Antibody Fv variants modelled against Csm2

The target was the CRISPR system Cms protein Csm2 from Campylobacterales.

Target sequence: MNGYNRNGGGNYNAGNKPQADFLPPIVLDYKKNPNLFDETAKIVADLVSARTKATQIRAFYDYIIELEQKSNSEDFSEVLPFVKMLNSKAAYSKSRKCSSDEFVEMINKCVAQVKTKDDLRVFKLFFEAVIGFAKK

Starting Fv, with heavy (HC) and light (LC) chains each numbered sequentially: VH: QVQLVQSGAEVKKPGSSVKVSCKASGGDVDKSFIHWVRQAPGQGLEYLGYIIFIHSVTNYNEKFKGRVTITADKSTSTAYMELSSLRSEDTAVYYCARSEFDTRPNDLAYWGQGTMVTVSS VL: DVVMTQSPLSLPVTLGQPASISCRSSQSVDNTNEDSYLYWFQQRPGQSPRRLIYKASNRASGVPDRFSGSGSGTDFTLKISRVEAEDVGVYYCMQGLRQPPTFGQGTKLEIK

Modelled complex:
């Protein structure tokens, strides 16, 4: 499967402010926060899934999997721009009323922490935990 | 119907602590935030912090961090706010307010009746 | 913290006349989807606050249609088209985008 799908919308920069403070802090470092894939993911899942359907969350997860797989075979400098494009994809999804402010906040805060291949792997695992808790 | 019922008025001495209760009912209490806001006599509203009821996760206004503790008892659907090292300027009506997961975290849709806390020697 | 500034702080009004209250924030309270996280509360004498308006312009359930909210970014207005005796009290704006939520100083509405 091709892991690179571009949305037709504009570009959104991950570092732009102001940003909402609807979610608890997300720190993508399980060595510093051993509850990242449990308590943190559960809280985020409860808040995000209140106004974002699981199918939309899964669509983003599927794309993150593709990006993580490509990071294993390509130089990360070729993958990172498409990780950052998740911000514009999330904004577009919200504009179509397919997601929520909480979902956009989650994506923005997580993408801002992805600098390396290892960061992308942690992001993928966090997102997987969120999906797991969002299911009924 | 959502309802928030608070504990009764308290008179406290400086240096002591006070613990105010807020019993929540109606809707899904577990999927809610309980916020605490105070109002000194003749003054405006001042935010203290919240608790996410089902998770017992708190967020405090930095101004009160170290003196305020917010807790929840799921078995009684009751949130508590404890303020320590009381001073005369802590004399205020203390309100709990509630927001729901399916709206916005800071959408303070429902308010308790308030609890007067008087700090005097 | 986001500073919220209300004007006027005291608002005497003749019954049946319109009233208007301004709220200004020190930074934008709009997020990336252009929603404004600006709220209006009414506090009648001796009562707890009551939500009137959420997200700048949406009237809460049970609030009369003589109340309306408008604005975006940093500038917001609450209007009462015809003031009634029951409207006496203090009105507060609040921003709910950033932690902590912050309130304006309040506007005391009184009947002349």
């Amino acid at each position: 499967m091709n892991g690179y799908n571009r949305n037709g919308g504009g570009n959104y920069n991950a570092g732009n402010k102001p940003q909402a403070d609807f979610l608890p802090p997300i720190v993508l470092d399980y060595k510093k926060n051993p509850n990242l894939f449990d308590e943190t993911a559960k809280i985020v899942a409860d808040l995000v899934s209140a106004r974002t359907k699981a199918t939309q969350i899964r669509a983003f997860y599927d794309y993150i999997i593709e990006l993580e797989q490509k990071s294993n075979s390509e130089d990360f400098s070729e993958v990172l721009p498409f990780v950052k494009m998740l911000n514009s994809k999330a904004a577009y999804s919200k504009s179509r009323k397919c997601s929520s402010d909480e979902f956009v906040e989650m994506i923005n805060k997580c993408v801002a922490q992805v600098k390396t291949k290892d960061d992308l792997r942690v992001f993928k695992l966090f997102f997987e935990a969120v999906i797991g808790f969002a299911k009924k | 119907q959502v309802q928030l019922v608070q504990s009764g008025a308290e008179v406290k001495k400086p240096g002591s602590s006070v613990k105010v209760s807020c019993k929540a009912s109606g809707g899904d209490v577990d999927k809610s935030f309980i916020h605490w806001v105070r109002q000194a006599p003749g003054q405006g509203l001042e935010y203290l912090g919240y608790i996410i009821f089902i998770h017992s996760v708190t967020n405090y206004n930095e101004k009160f961090k170290g003196r305020v503790t917010i807790t929840a008892d799921k078995s009684t659907s009751t949130a508590y706010m404890e303020l320590s090292s009381l001073r005369s300027e802590d004399t205020a009506v203390y309100y709990c307010a509630r927001s729901e997961f399916d709206t916005r975290p800071n959408d303070l849709a429902y308010w308790g009746q308030g609890t007067m806390v008087t700090v005097s020697s | 913290d986001v500073v919220m500034t209300q004007s006027p702080l005291s608002l005497p009004v003749t019954l049946g006349q319109p009233a208007s209250i301004s709220c200004r924030s020190s930074q934008s309270v709009d997020n990336t989807n252009e929603d404004s996280y600006l709220y209006w509360f009414q506090q009648r004498p001796g009562q707890s606050p009551r939500r009137l308006i959420y997200k700048a312009s949406n009237r809460a359930s049970g609030v009369p249609d003589r109340f309306s909210g408008s604005g975006s970014g940093t500038d917001f207005t609450l209007k009462i088209s015809r003031v009634e005796a029951e409207d006496v009290g203090v009105y507060y704006c609040m921003q709910g985008l950033r932690q902590p939520p912050t309130f304006g100083q309040g506007t005391k509405l009184e009947i002349k």

All structures and binding effects below were computed, and experiments might show otherwise.

The first design had isoleucine in place of LC Leu97, which rested against target Ala20 and shared a backbone hydrogen bond with target Asp21. The change was predicted to weaken binding, so the starting Fv remained the template, the best design so far. No reliable pose emerged to show why so similar a side chain was less suitable.

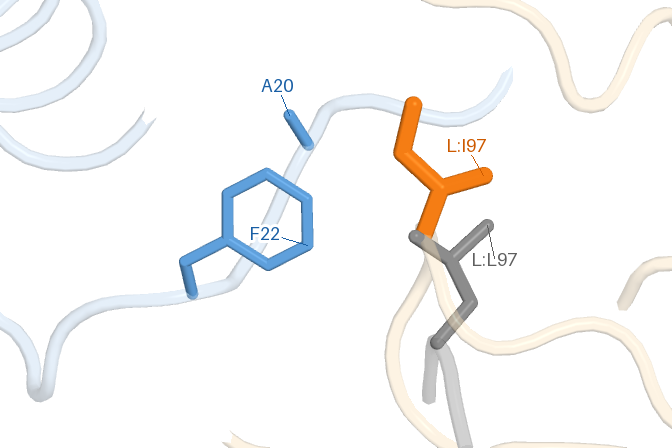
Isoleucine (orange) in place of LC Leu97 (gray), with target Ala20 and Phe22 (blue). These views use one predicted model apiece and draw its polar contacts as dashes; only those that persist from model to model count as bonds in the text.

The second design combined methionine in place of HC Phe101 with leucine in place of LC Tyr37. The phenylalanine had packed against target Asp46 and Leu47, while the tyrosine touched target Phe22 and hydrogen-bonded to target Asp101. This pair was predicted to weaken binding. The pose was uncertain, and the effects of losing the two rings could not be separated.

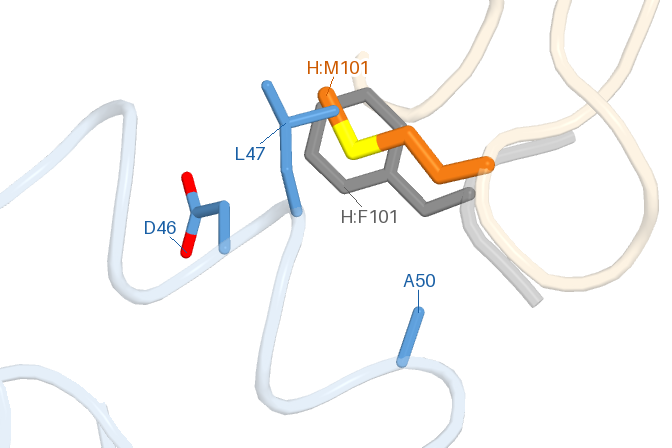
Methionine in place of HC Phe101, with target Asp46, Leu47 and Ala50.

Threonine in place of HC Phe101, the ring lying on target Asp46 and Leu47, was then tried alone. It was predicted to weaken binding greatly. Although the complex could not be modelled reliably, a short polar side chain would probably cover much less of this helical surface.

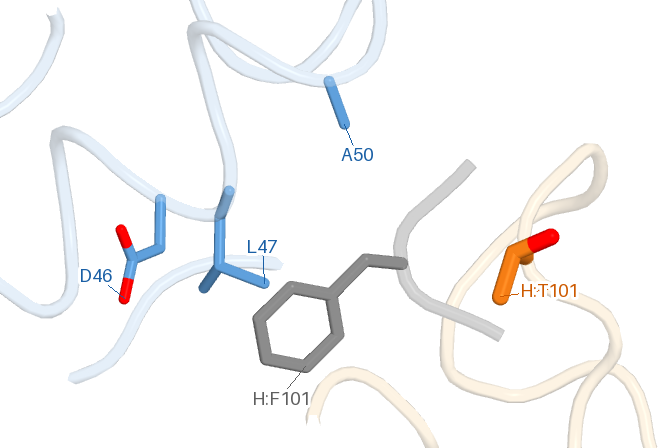
Threonine in place of HC Phe101, laid onto the template pose, with target Asp46, Leu47 and Ala50.

Next came threonine in place of LC Tyr37, the partner of target Phe22 and Asp101, and phenylalanine in place of LC Gln99, which touched target Asp21 and hydrogen-bonded to it through the backbone. Binding was predicted to weaken sharply. With two changes and no dependable pose, the cause was unresolved.

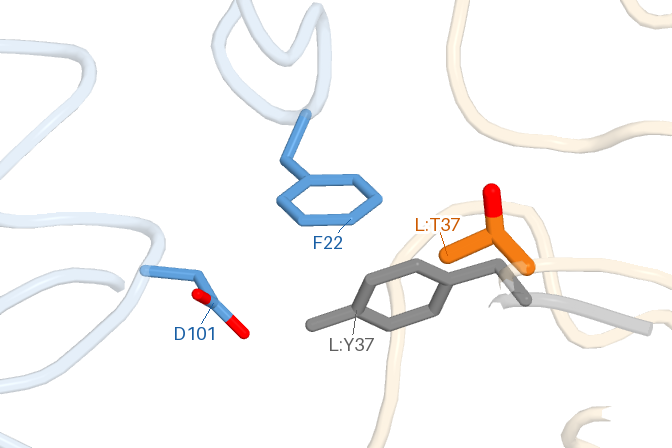
Threonine in place of LC Tyr37, with target Phe22 and Asp101.

The fifth design carried lysine in place of HC Ile54, which had no consistent target contact, and phenylalanine in place of LC Asn31, which hydrogen-bonded to target Asp101. Together they were predicted to strengthen binding greatly, and this design became the template. The lysine formed a salt bridge with target Asp46, the phenylalanine spread across target Gln19, Ala20, Asp101, Val104 and Glu105, and LC Leu97 reached target Phe22. Charge pairing and a ring spanning loop and helix could both have helped, but their shares were unknown.

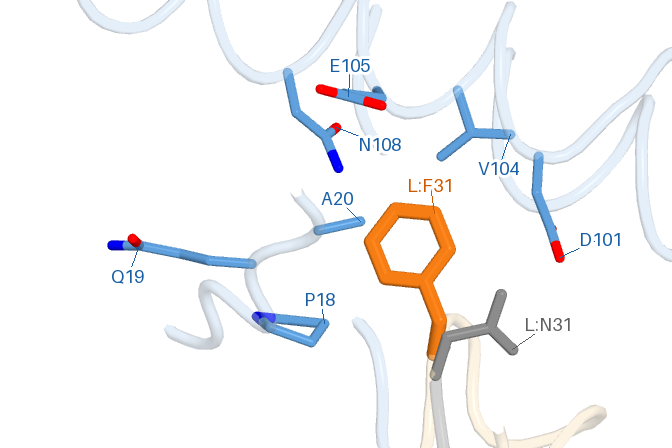
Phenylalanine in place of LC Asn31, with target Gln19, Ala20, Asp101, Val104 and Glu105.

Phenylalanine in place of LC Tyr37 removed the hydroxyl from a residue that touched target Phe22 and hydrogen-bonded to target Asp101. This change was predicted to strengthen binding and entered the template. The new ring packed against both residues, and LC Lys55 gained a salt bridge to target Asp101. That ion pair may have compensated for the lost hydrogen bond while the aromatic packing was preserved.

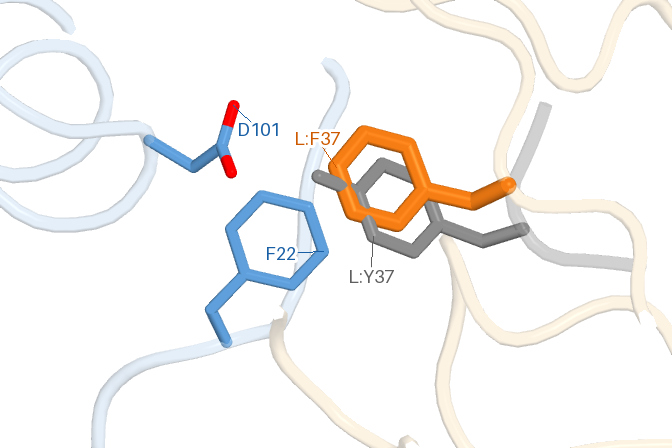
Phenylalanine in place of LC Tyr37, with target Phe22 and Asp101.

The seventh design had leucine in place of LC Phe31, which now contacted target Ala20, Phe22, Asp101, Val104 and Glu105. A large weakening of binding was predicted. The pose shifted, and leucine kept the first three contacts but missed target Val104 and Glu105. Hydrophobicity alone thus seemed insufficient without the reach and flat face of the ring.

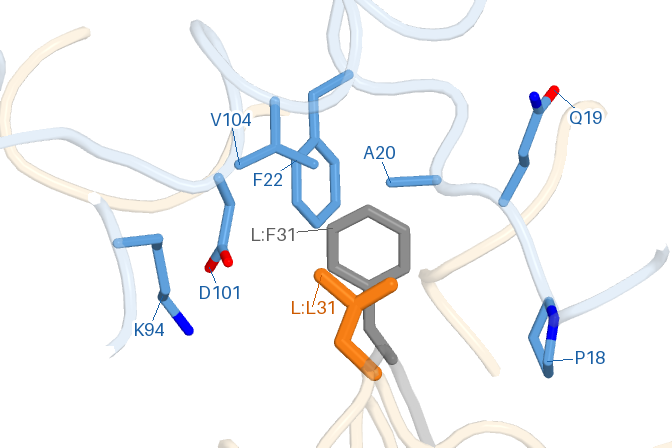
Leucine in place of LC Phe31, with target Ala20, Phe22, Asp101 and Val104.

Glutamine was then put in place of LC Arg98, which lay against target Gln19 and hydrogen-bonded to its backbone. Predicted binding was essentially unchanged, and the template was kept. Glutamine also made that hydrogen bond, suggesting that the positive charge was dispensable.

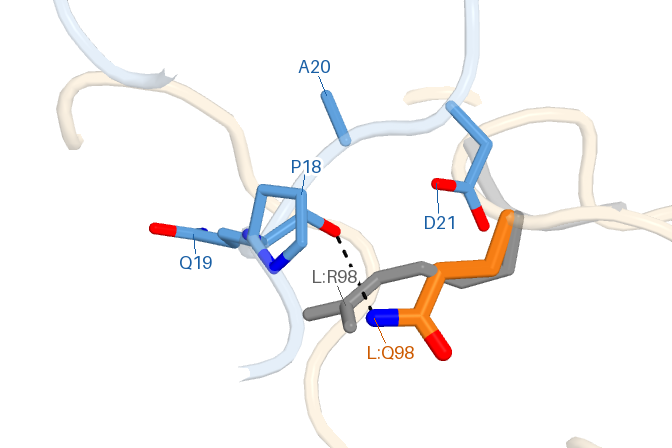
Glutamine in place of LC Arg98, with target Pro18, Gln19, Ala20 and Asp21.

The ninth design paired tyrosine in place of HC Val57, which touched target Ile43, with phenylalanine in place of LC Gln99, the neighbour of target Asp21. It was predicted to leave binding about the same and was not adopted. The tyrosine added contact with target Pro24, while LC Lys55 lost its salt bridge to target Asp101. The phenylalanine retained both packing and the hydrogen bond to target Asp21, presumably because that bond used the binder's backbone.

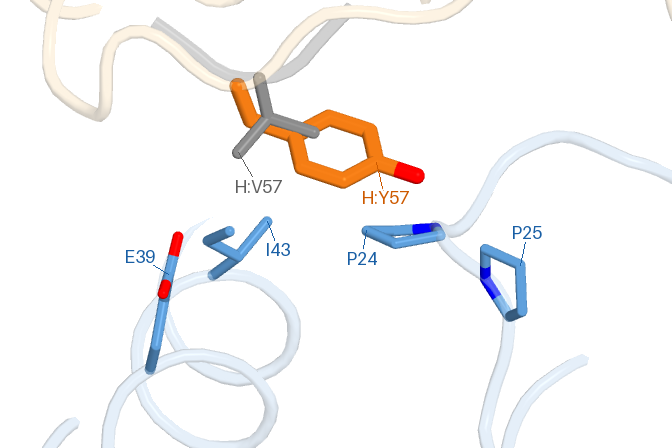
Tyrosine in place of HC Val57, with target Pro24, Pro25, Glu39 and Ile43.

Glutamate in place of LC Phe37 altered the position packed against target Phe22 and Asp101. This was predicted to weaken binding severely. The glutamate still touched target Phe22 but set a negative charge beside target Asp101, which lost its salt bridge with LC Lys55. Repulsion, together with loss of the ring, was the likely cause.

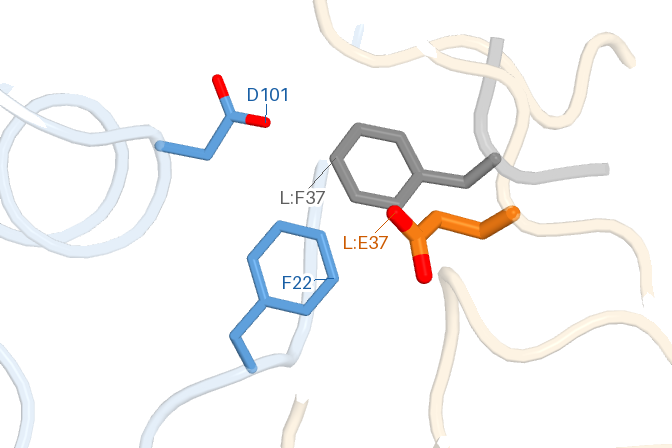
Glutamate in place of LC Phe37, with target Phe22 and Asp101.

The eleventh design had tyrosine in place of HC Val57, which lay on target Ile43, and glycine in place of HC Arg104, which by then only grazed target Arg51. The combination was predicted to strengthen binding and became the template. Tyrosine again covered target Pro24 and Ile43, glycine made only glancing contacts, and LC Glu34 gained a salt bridge with target Lys94. Since the tyrosine had brought no net gain in the ninth design, removing a bulky positive side chain near target Arg51 may have mattered, but neither change was tested alone.

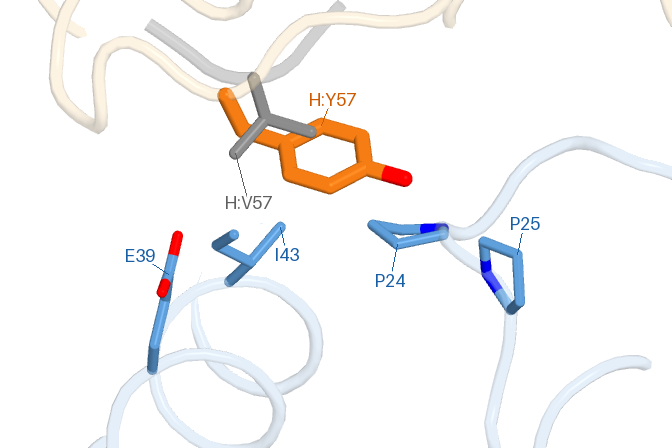
Tyrosine in place of HC Val57, with target Pro24, Pro25, Glu39 and Ile43.

Threonine in place of LC Glu34, which paired with target Lys94 and touched target Ser95, was combined with tyrosine in place of LC Phe37, which lay on target Phe22 and Asp101. Little difference in binding was predicted, and the template stood. Threonine hydrogen-bonded to target Lys94 and tyrosine to target Asp101, while the salt bridges from LC Glu34 and LC Lys55 disappeared. These exchanges may have balanced, so the earlier advantage of phenylalanine over tyrosine could depend on context.

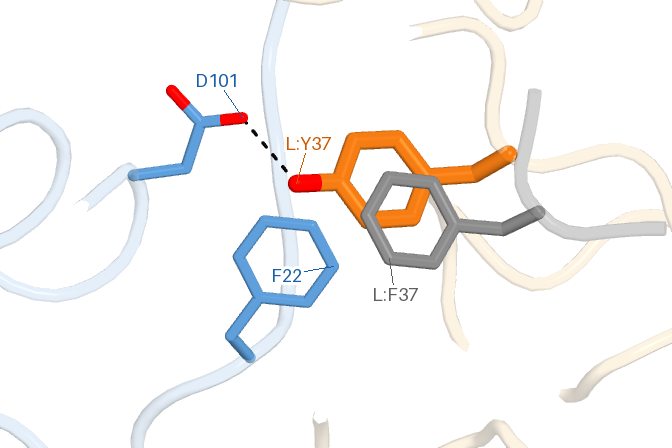
Tyrosine in place of LC Phe37, with target Phe22 and Asp101.

The thirteenth design carried tyrosine in place of HC Gly104, which scarcely met target Arg51 and Glu102, and glutamate in place of LC Phe31, the ring between target Ala20, Phe22 and the Asp101 helix. These changes were predicted to weaken binding greatly. The tyrosine made new packing contacts and hydrogen-bonded to target Arg51 and Asp101, but the glutamate lost target Phe22, Val104 and Glu105 and brought like charge near target Asp101. The earlier leucine result made the lost ring a plausible cause, although a cost from the tyrosine was not excluded.

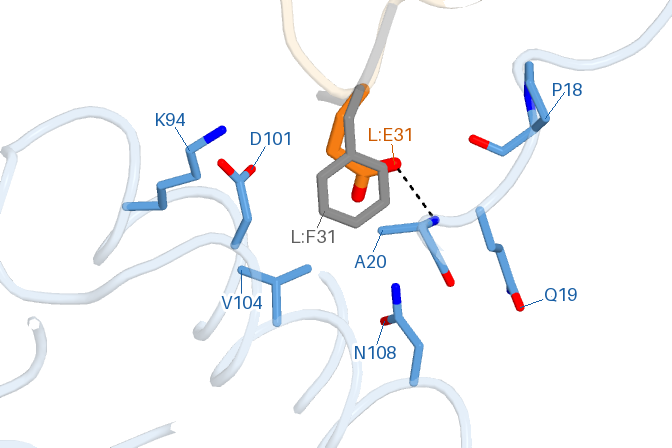
Glutamate in place of LC Phe31, with target Ala20, Asp101 and Val104.

Histidine in place of HC Phe101 and glutamine in place of HC Pro105 followed. The phenylalanine had covered target Asp46 and Leu47, and the proline target Phe22. Binding was predicted to weaken. Histidine lost that packing and made a backbone hydrogen bond to target Arg51, while glutamine touched target Phe22 and hydrogen-bonded to its backbone. The new polar contacts apparently did not repay the lost packing, though either change could have contributed.

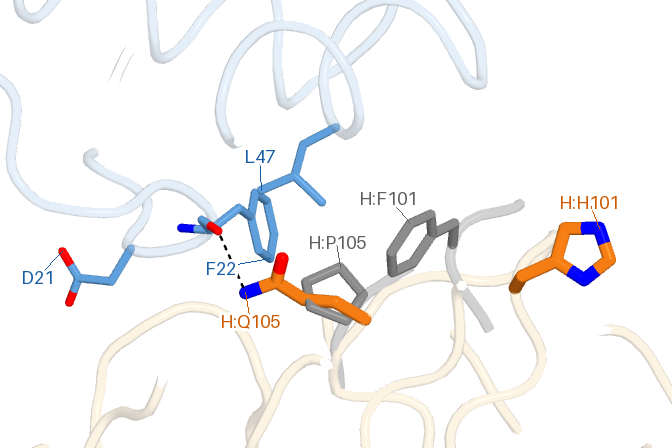
Histidine in place of HC Phe101 and glutamine in place of HC Pro105, with the template laid onto the new pose beside target Asp21, Phe22 and Leu47.

The fifteenth design put histidine in place of both LC Glu34, which contacted target Lys94 and Ser95, and LC Gln99, which contacted target Asp21. Predicted binding held steady, and neither change was kept. LC His34 had no persistent contact, whereas LC His99 preserved the packing and backbone hydrogen bond. Neither original side chain appeared essential.

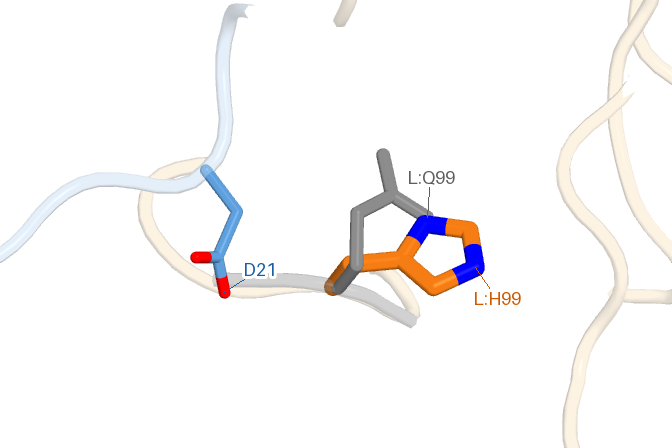
Histidine in place of LC Gln99, with target Asp21.

Methionine in place of HC Asn106 changed a residue that only brushed target Phe22. No appreciable effect on binding was predicted, and the template was retained. Methionine made no lasting contact, consistent with a position at the edge of the interface.

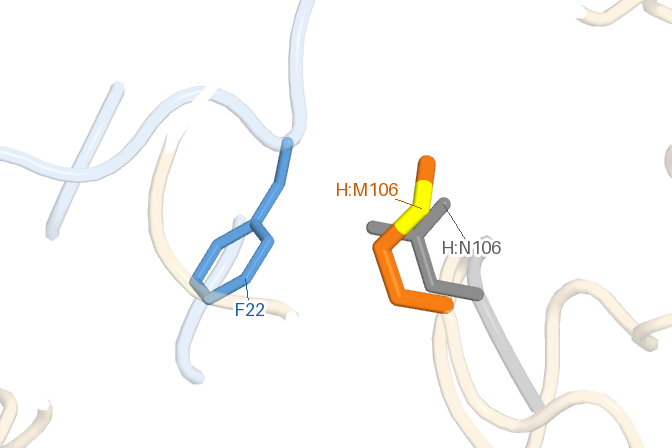
Methionine in place of HC Asn106, with target Phe22.

The eleventh design was the best overall, with a confidently modelled interface and far stronger predicted binding than the start. It carried HC Lys54, Tyr57 and Gly104, and LC Phe31 and Phe37.

Its sequence was: VH: QVQLVQSGAEVKKPGSSVKVSCKASGGDVDKSFIHWVRQAPGQGLEYLGYIIFKHSYTNYNEKFKGRVTITADKSTSTAYMELSSLRSEDTAVYYCARSEFDTGPNDLAYWGQGTMVTVSS VL: DVVMTQSPLSLPVTLGQPASISCRSSQSVDFTNEDSFLYWFQQRPGQSPRRLIYKASNRASGVPDRFSGSGSGTDFTLKISRVEAEDVGVYYCMQGLRQPPTFGQGTKLEIK

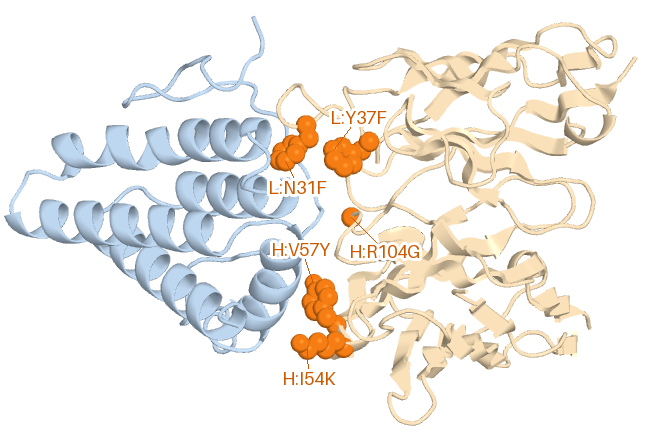
The final complex, with the target pale blue, the binder pale orange and side chains differing from the start as orange spheres.

The predictions favored aromatic rings at the core of the interface: LC Phe31 reaching from target Ala20 and Phe22 to Val104 and Glu105, LC Phe37 (or, in one context, tyrosine) against target Phe22 and Asp101, and HC Phe101 on target Asp46 and Leu47. Leucine was preferred to isoleucine at LC 97, beside the target loop. A lysine at HC 54 facing target Asp46, a tyrosine at HC 57 over target Pro24 and Ile43, and glycine at HC 104 were favored as well, though only within paired changes. LC 34, 98 and 99 and HC 106 tolerated substitution. The predictions argued against exchanging the core rings for smaller or non-aromatic side chains, placing acids at LC 31 or 37 next to target Asp101, and giving up ring packing for extra hydrogen bonds.